Side-chain changes in a minibinder against a bacterial SRPBCC family protein

The starting design was an 82-residue, four-helix minibinder modelled against a bacterial SRPBCC family protein. All structures and binding changes here were computed from predicted interfaces, not measured.

Starting design: DEEIEKQLKVFRKLFKGNEEKLEKAEKIFKFMSRAMDKWEDNGGDDDNPEEPFDVFQKFFQLIESLLSTPDILEKIEEFEKQ

Target: MVTVNVRREIAAPVEDVFGTVADIDRFSAILPHSVKVEHLNGKKTGIGAKFRETRVMGKQENVNEFEITEYIENERVRMIADTNGTVWDTLFEVREEAGKTTIDVEMDARPHKLLPKLLNPLMKGLFRKGIEKDMDLLKEALETGNRDEVDEED

Computed backbone of the complex, before any changes:
């Protein structure tokens, strides 16, 4: 099992940070490498929501089908996918302090096939960097939106 | 390094009796490990983030191809049932 932890502080309200990561339509919209989202049942978010996301990194197309298994508004959301012989278990936790939101992402990659069990440990840094990039794009999108509001008042 | 040696031991079991494929698998695996270490030593970020995904995906496919012969697939299935 490989575990990755990423933390960022975002100068935005907790409801904006959580509302983005917990809603795949909003999250995908800020990620240039996320090119397609399909809702697989009638739920957009919340426990039991199922969706398929297609990401393109380099020339590789990566398709994952997620289910939301934990959801506490403005606190935490957990998404689980079983793809390419590995269970991908991603937990987003948020908390607000002094007008900033801290987001913690923990991803466990739990292999149930031999090849990913052998190769996933080599790719831990790649998994971490991917999550860091997603969080940096989230931070940029929400902080730019907040900055634009201030500039408009001027 | 202990994790890498554990993985190499599994390759040696899977490719027992096929030394040509074993040598190829070990070379690919060691190259992947060194390429990943070098990428991380460079900060894990460059102007072309696509290259790391393409490189590792190609090596993953090469190892998968070596593992996809009928005799080796049978050993993998037997191993995974344990």

The binder's helices surrounded a largely hydrophobic helical stretch of the target, from Leu114 to Leu126. Helix 3 also reached the target's Met57 to Gln60. Each step altered the working design, meaning the best binder so far. Residues below are the binder's unless assigned to the target.

1. P49F + D54N was computed to make little difference and was not kept. In helix 3, Phe49 reached target Met57, Leu126, Lys129 and Gly130, where proline had made no lasting contact. Asn54 gave up aspartate's contacts with target Gly58 and Lys59, including a hydrogen bond to the Lys59 backbone. Gain and loss may have cancelled.

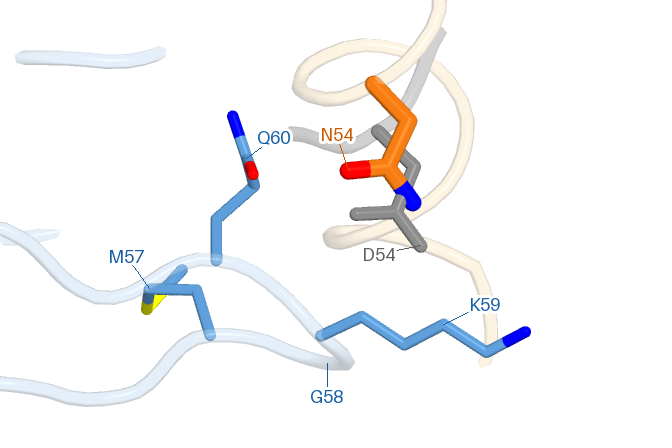
D54N beside target Met57, Gly58, Lys59 and Gln60, with the old side chain gray, the new one orange and target residues blue. Only one of the repeated predictions is pictured each time, with dashes for its possible hydrogen bonds; the description keeps to bonds found in a majority of the models.

2. L67F was expected neither to help nor to hurt, so leucine stayed. At this helix 3 position, leucine only grazed target Leu115, while the larger ring lay against target Leu115 and Leu118. The added contact brought no clear benefit here.

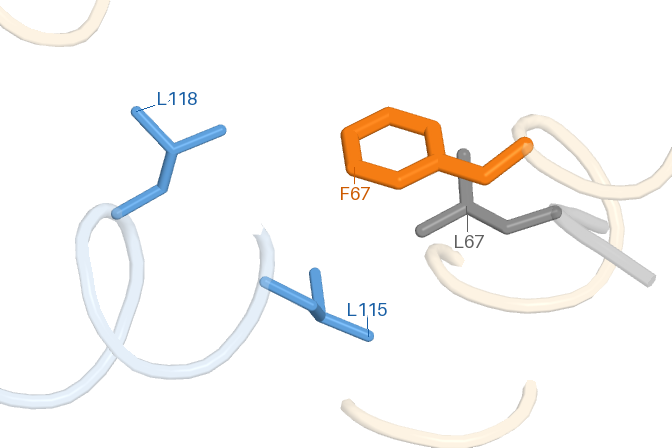
L67F with target Leu115 and Leu118.

3. V10I + S33A came out as neutral in the model and was set aside. Ile10 in helix 1 added target Leu114 to valine's contact with Leu118. Ala33 in helix 2 rested on target Leu122, which serine had only brushed.

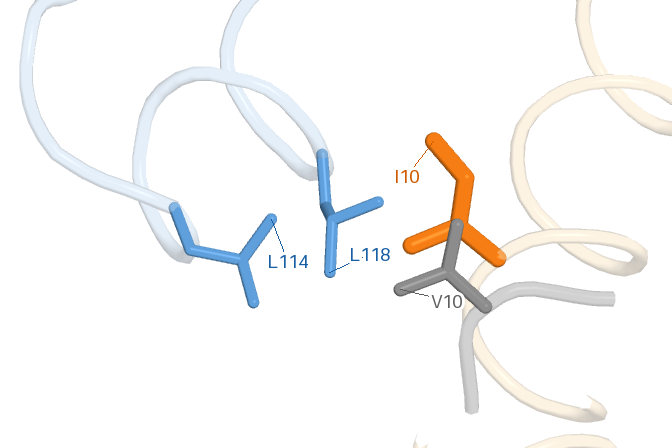
V10I with target Leu114 and Leu118.

4. F29Y left predicted binding about level and was dropped. The helix 2 ring stayed against target Leu119 and Leu122 and gained Leu118, hydrogen-bonding to its backbone. That bond may only have repaid the cost of taking a hydroxyl out of water.

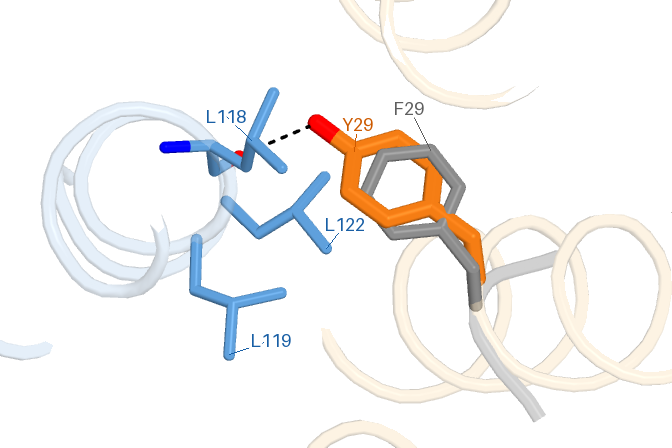
F29Y with target Leu118, Leu119 and Leu122.

5. F11Y + E40Q was computed to be strongly unfavorable and was discarded. Phe11 in helix 1 had lain against target Leu118, and Glu40 in helix 2 had skimmed target Gly125. The variant could not be placed reliably, leaving the cause unclear.

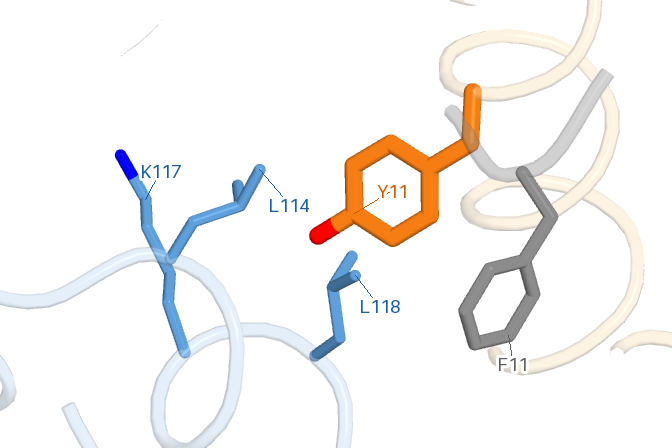
F11Y laid onto the earlier design's pose, with target Leu114, Lys117 and Leu118.

6. P52Y + I76L was expected to hurt and was rejected. Tyr52 in helix 3 kept little of proline's contact with target Leu126, perhaps because the ring was too bulky. Leu76 in helix 4 still met target Leu114. Elsewhere, Asp46 gained a salt bridge to target Lys129, while Asp54 left target Gly58.

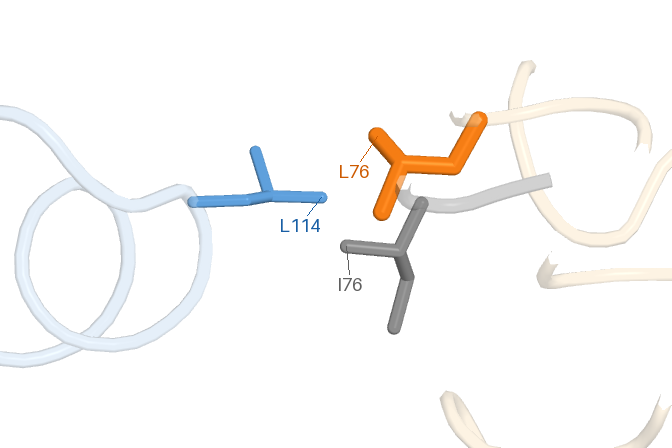
I76L with target Leu114.

7. E3H + P49F was computed to be favorable and became the working design. His3 in helix 1 sat against target Pro121, as glutamate had. Phe49, like the proline before it, had no consistent partner in this prediction, so the contacts did not explain the gain.

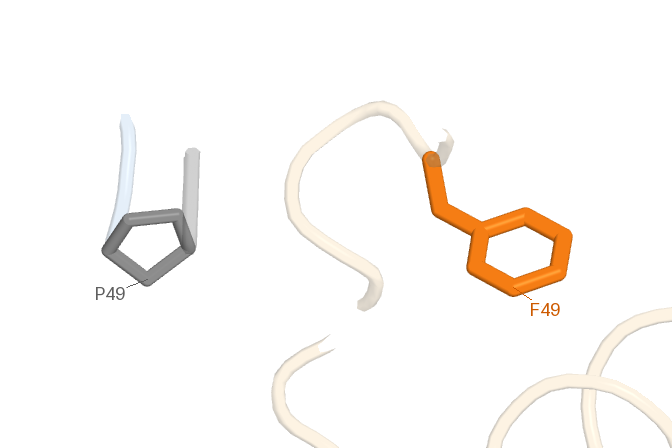
P49F, with the old binder laid onto the new pose and no target residue close enough to draw.

8. K6R + P52V + I76V was expected to help, and all three were carried forward. Position 6 in helix 1 stayed clear of the target, while Val52 and Val76 kept the contacts with target Leu126 and Leu114. Along helix 3, Asp54 traded target Lys59 for a backbone hydrogen bond to target Gln60, Gln57 bonded to target Asn62, and Phe60 reached target Pro116. The helix may have settled better, though no single change could be credited.

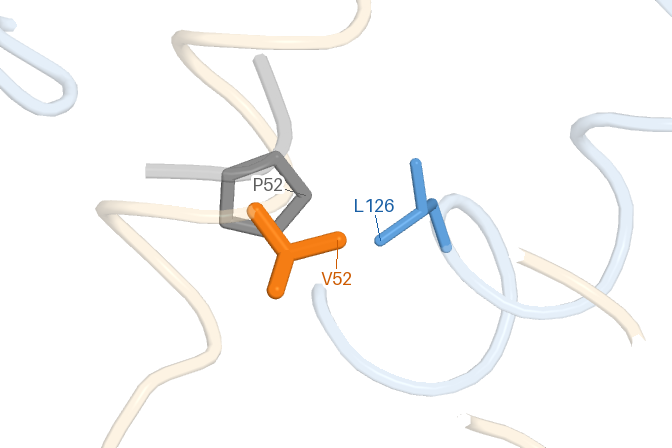
P52V with target Leu126.

9. E50F + L67E was expected to hurt badly and was not adopted. Glu50 in helix 3 had lightly touched target Met57 and Gly58, and Leu67 had rested on target Leu115. No reliable pose emerged. A charge beside that leucine was a plausible cause, but the two changes were not separated.

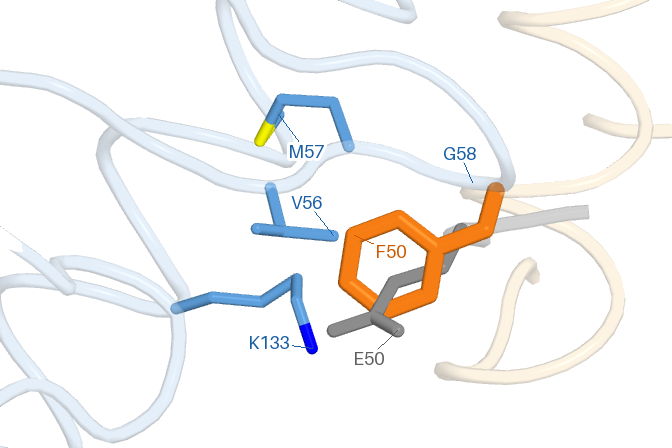
E50F with target Val56, Met57, Gly58 and Lys133.

10. F79S had little computed effect, and phenylalanine was retained. Serine lost most of the helix 4 ring's contact with target Leu114. The ring was probably dispensable because Leu14, Val76 and Glu80 also surrounded that leucine.

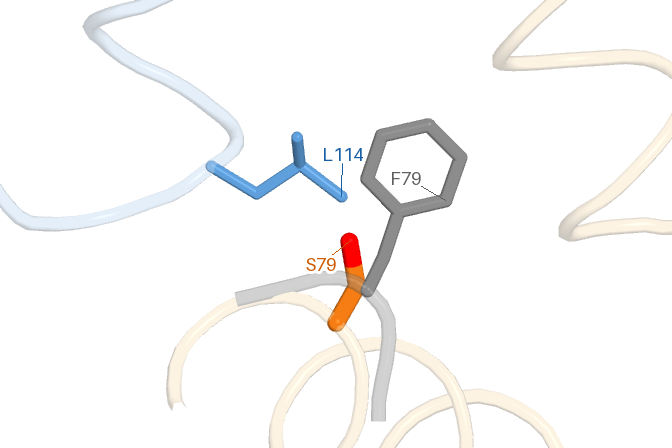
F79S with target Leu114.

11. For D54Y + F60M the prediction hardly moved, and the working design stood. Tyr54 lay along target Lys59 and Gln60 without aspartate's hydrogen bonds. Met60 kept target Leu119 and exchanged Leu115 and Pro116 for Met123. Gln57 and Gln61 both lost target Gln60, so the new nonpolar contacts may have offset the losses.

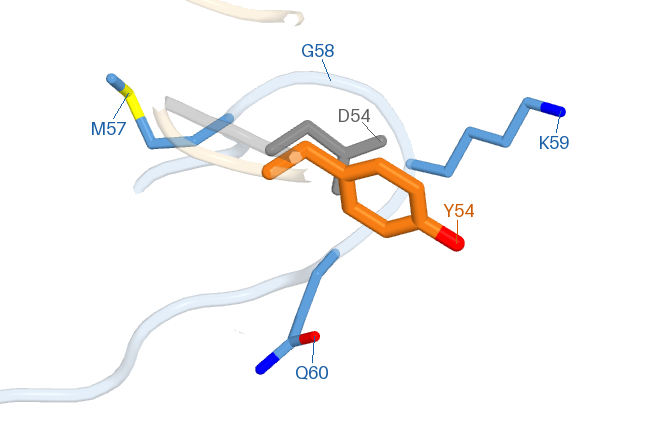
D54Y with target Met57, Gly58, Lys59 and Gln60.

12. D46E was computed to be about neutral and was left out. The longer loop residue kept the salt bridge to target Lys129 and added a backbone hydrogen bond to target Lys133. It also approached the negative charge of target Asp136, which may have cancelled any benefit.

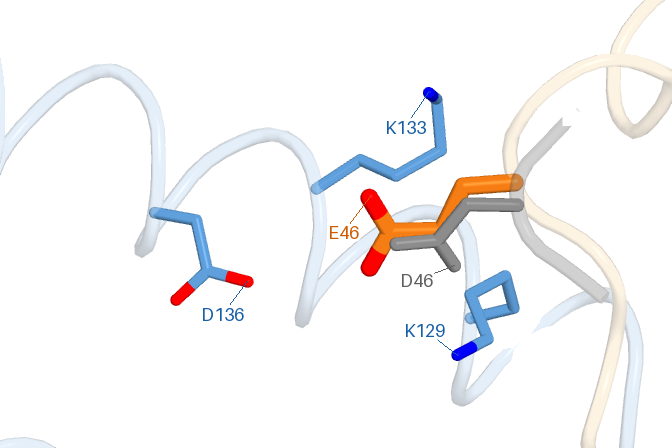
D46E with target Lys129, Lys133 and Asp136.

13. F60N + E80K was computed to be very unfavorable and was abandoned. The small, polar Asn60 held target Leu119 but lost Leu115 and Pro116. In helix 4, Glu80 had lain against target Lys113 and Leu114 and hydrogen-bonded to the Leu114 backbone. Lys80 did none of this, possibly repelled by target Lys113. Either loss could have dominated.

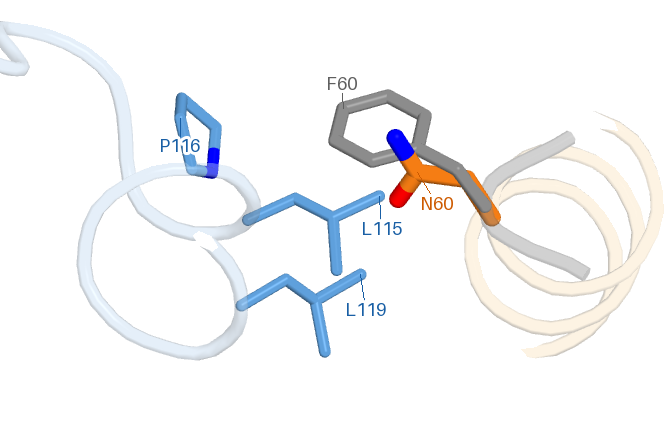
F60N with target Leu115, Pro116 and Leu119.

14. F29Y + L67M was not expected to shift binding much, and neither change was kept. Tyr29 met target Leu119 and Leu122 as phenylalanine had, this time without a hydrogen bond. Met67 simply took over leucine's contact with target Leu115.

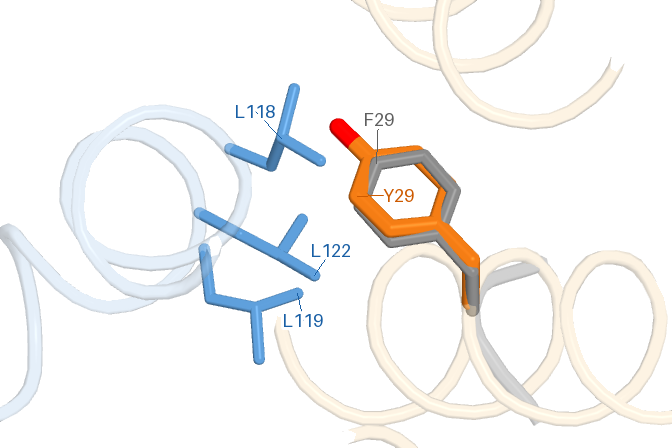
F29Y with target Leu118, Leu119 and Leu122.

15. A large penalty was computed for L14F + E40A, which was discarded. Phe14 in helix 1 still met target Leu114, and Ala40 lost a marginal contact with target Gly125. Farther off, Asp54 lost target Gly58 and its hydrogen bonds to target Gln60. The larger ring may have shifted the binder, but Glu40 had also been replaced in step 5, so its loss could have mattered too.

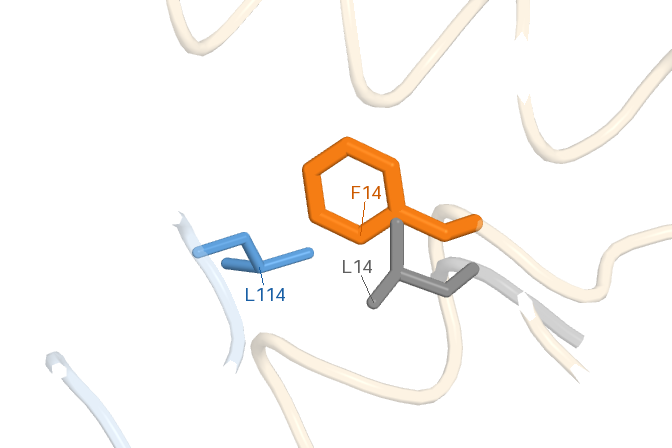
L14F with target Leu114.

16. L67F was expected to help this time and joined the working design. Leucine had reached only target Leu115, whereas the ring spanned Leu114, Leu115 and Leu118. In step 2 it had missed Leu114, suggesting that the intervening changes let it fit this leucine cluster better.

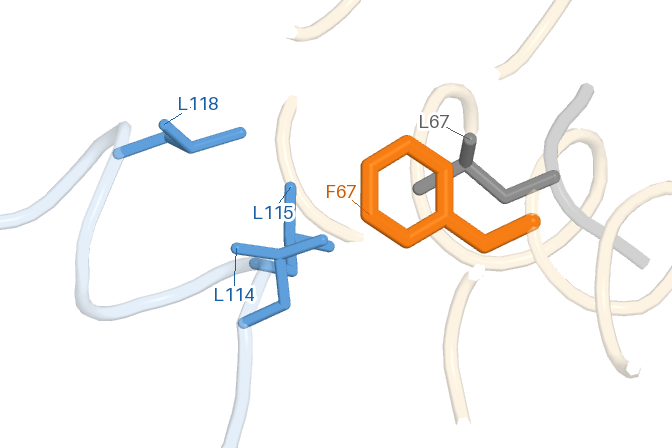
L67F with target Leu114, Leu115 and Leu118.

17. Q7V + V10I was computed to be favorable and was adopted. Both helix 1 side chains sat against target Leu118, although position 10 lost Leu114. His3 also came against target Leu118 and hydrogen-bonded to its backbone. Nonpolar valine plausibly suited that leucine better than glutamine, but it was not tested alone.

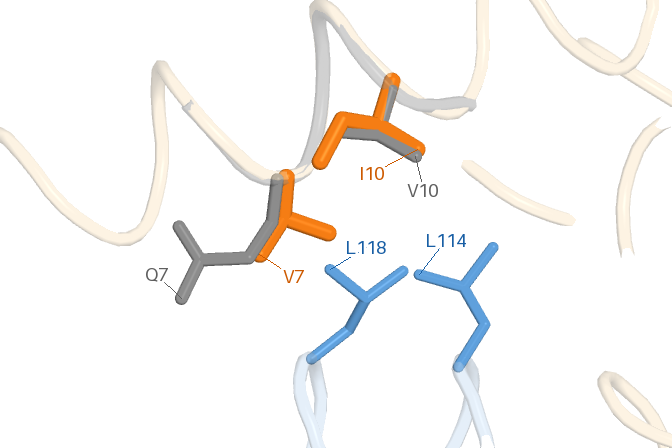
Q7V + V10I with target Leu114 and Leu118.

18. E80M was expected to hurt, so glutamate remained. Methionine still touched target Leu114 but lost the hydrogen bond to its backbone and the contact with target Lys113. Leu14 and Phe67 also came away from target Leu114. Together with step 13, this suggested that the carboxylate anchored this end of the interface.

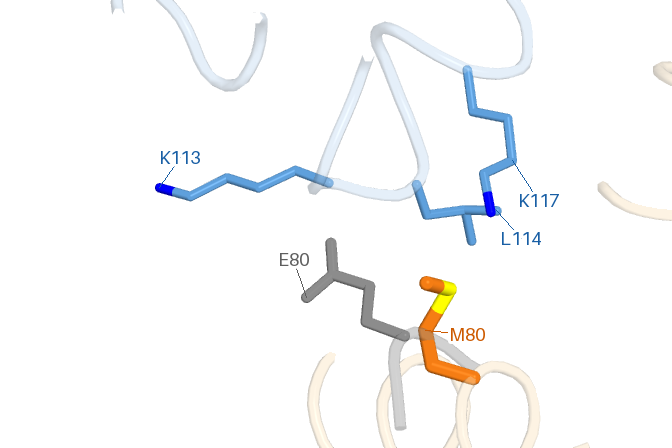
E80M with target Lys113, Leu114 and Lys117.

19. F56G + Q61K + E64L, all in helix 3, was computed to be strongly unfavorable and was rejected. Lys61 kept the hydrogen bond to target Gln60, and Leu64 stayed against target Leu115. Gly56 lost the ring's contacts with target Met123 and Leu126, while Met32 and Met36 left target Leu122. A cavity and a glycine-weakened helix were the likeliest explanation, though G56 was not tested separately.

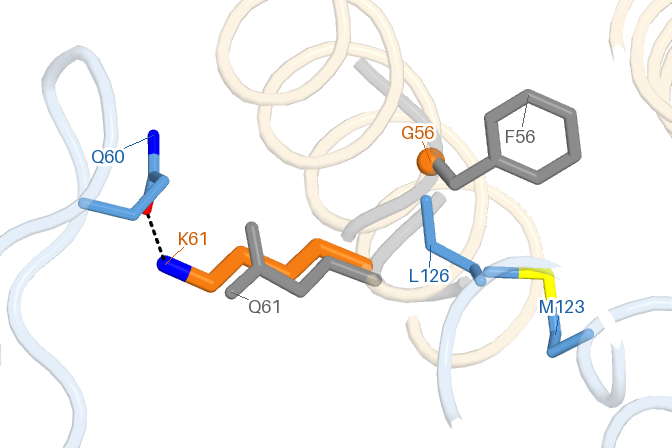
F56G + Q61K with target Gln60, Met123 and Leu126.

The best design came from step 17 and carried E3H + K6R + Q7V + V10I + P49F + P52V + L67F + I76V. Its interface was confidently modelled, and its predicted binding was far better than at the start. In this complex, Phe49 lay against target Met57, Leu126, Lys129, Gly130 and Lys133.

Final design: DEHIERVLKIFRKLFKGNEEKLEKAEKIFKFMSRAMDKWEDNGGDDDNFEEVFDVFQKFFQLIESLFSTPDILEKVEEFEKQ

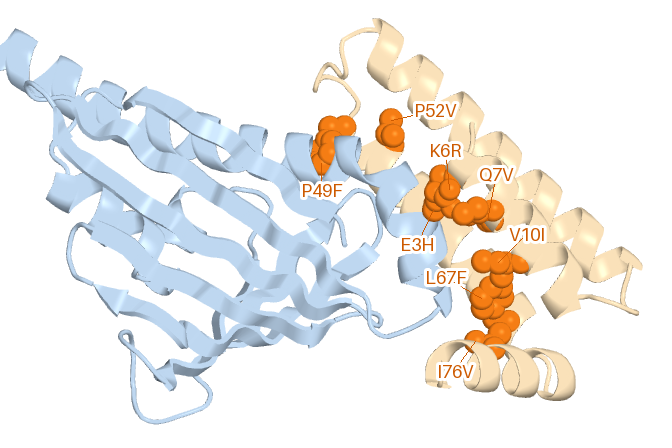
The final complex, with the target pale blue, the binder pale orange and side chains that differ from the start as orange spheres.

The predictions favored nonpolar cover for the target's helical leucines. Val7, Ile10 and Phe11 met target Leu118, while Leu14, Phe67 and Val76 met target Leu114. Phe29, Met32 and Met36 covered target Leu122, and Phe60 spanned target Leu115 and Leu119. Around target Leu126, the favored design had aromatics at positions 39, 49 and 56 and a compact side chain at 52.

Polar groups fitted at the edges. Glu80 had the clearest support, bonding to the target's Leu114 backbone beside Lys113. His3 bonded to the target's Leu118 backbone, and Asp54, Gln57 and Gln61 to the target's Lys59, Gln60 and Asn62 region, although that network appeared partly replaceable. Positions 29, 46 and 79 tolerated the substitutions tried.

The predictions argued most directly against replacing Glu80. With less certainty, since these changes came in combinations, they also disfavored glycine at 56, a small polar residue at 60, a charge at 67, extra bulk at 11, 14, 50 or 52, and replacing Glu40.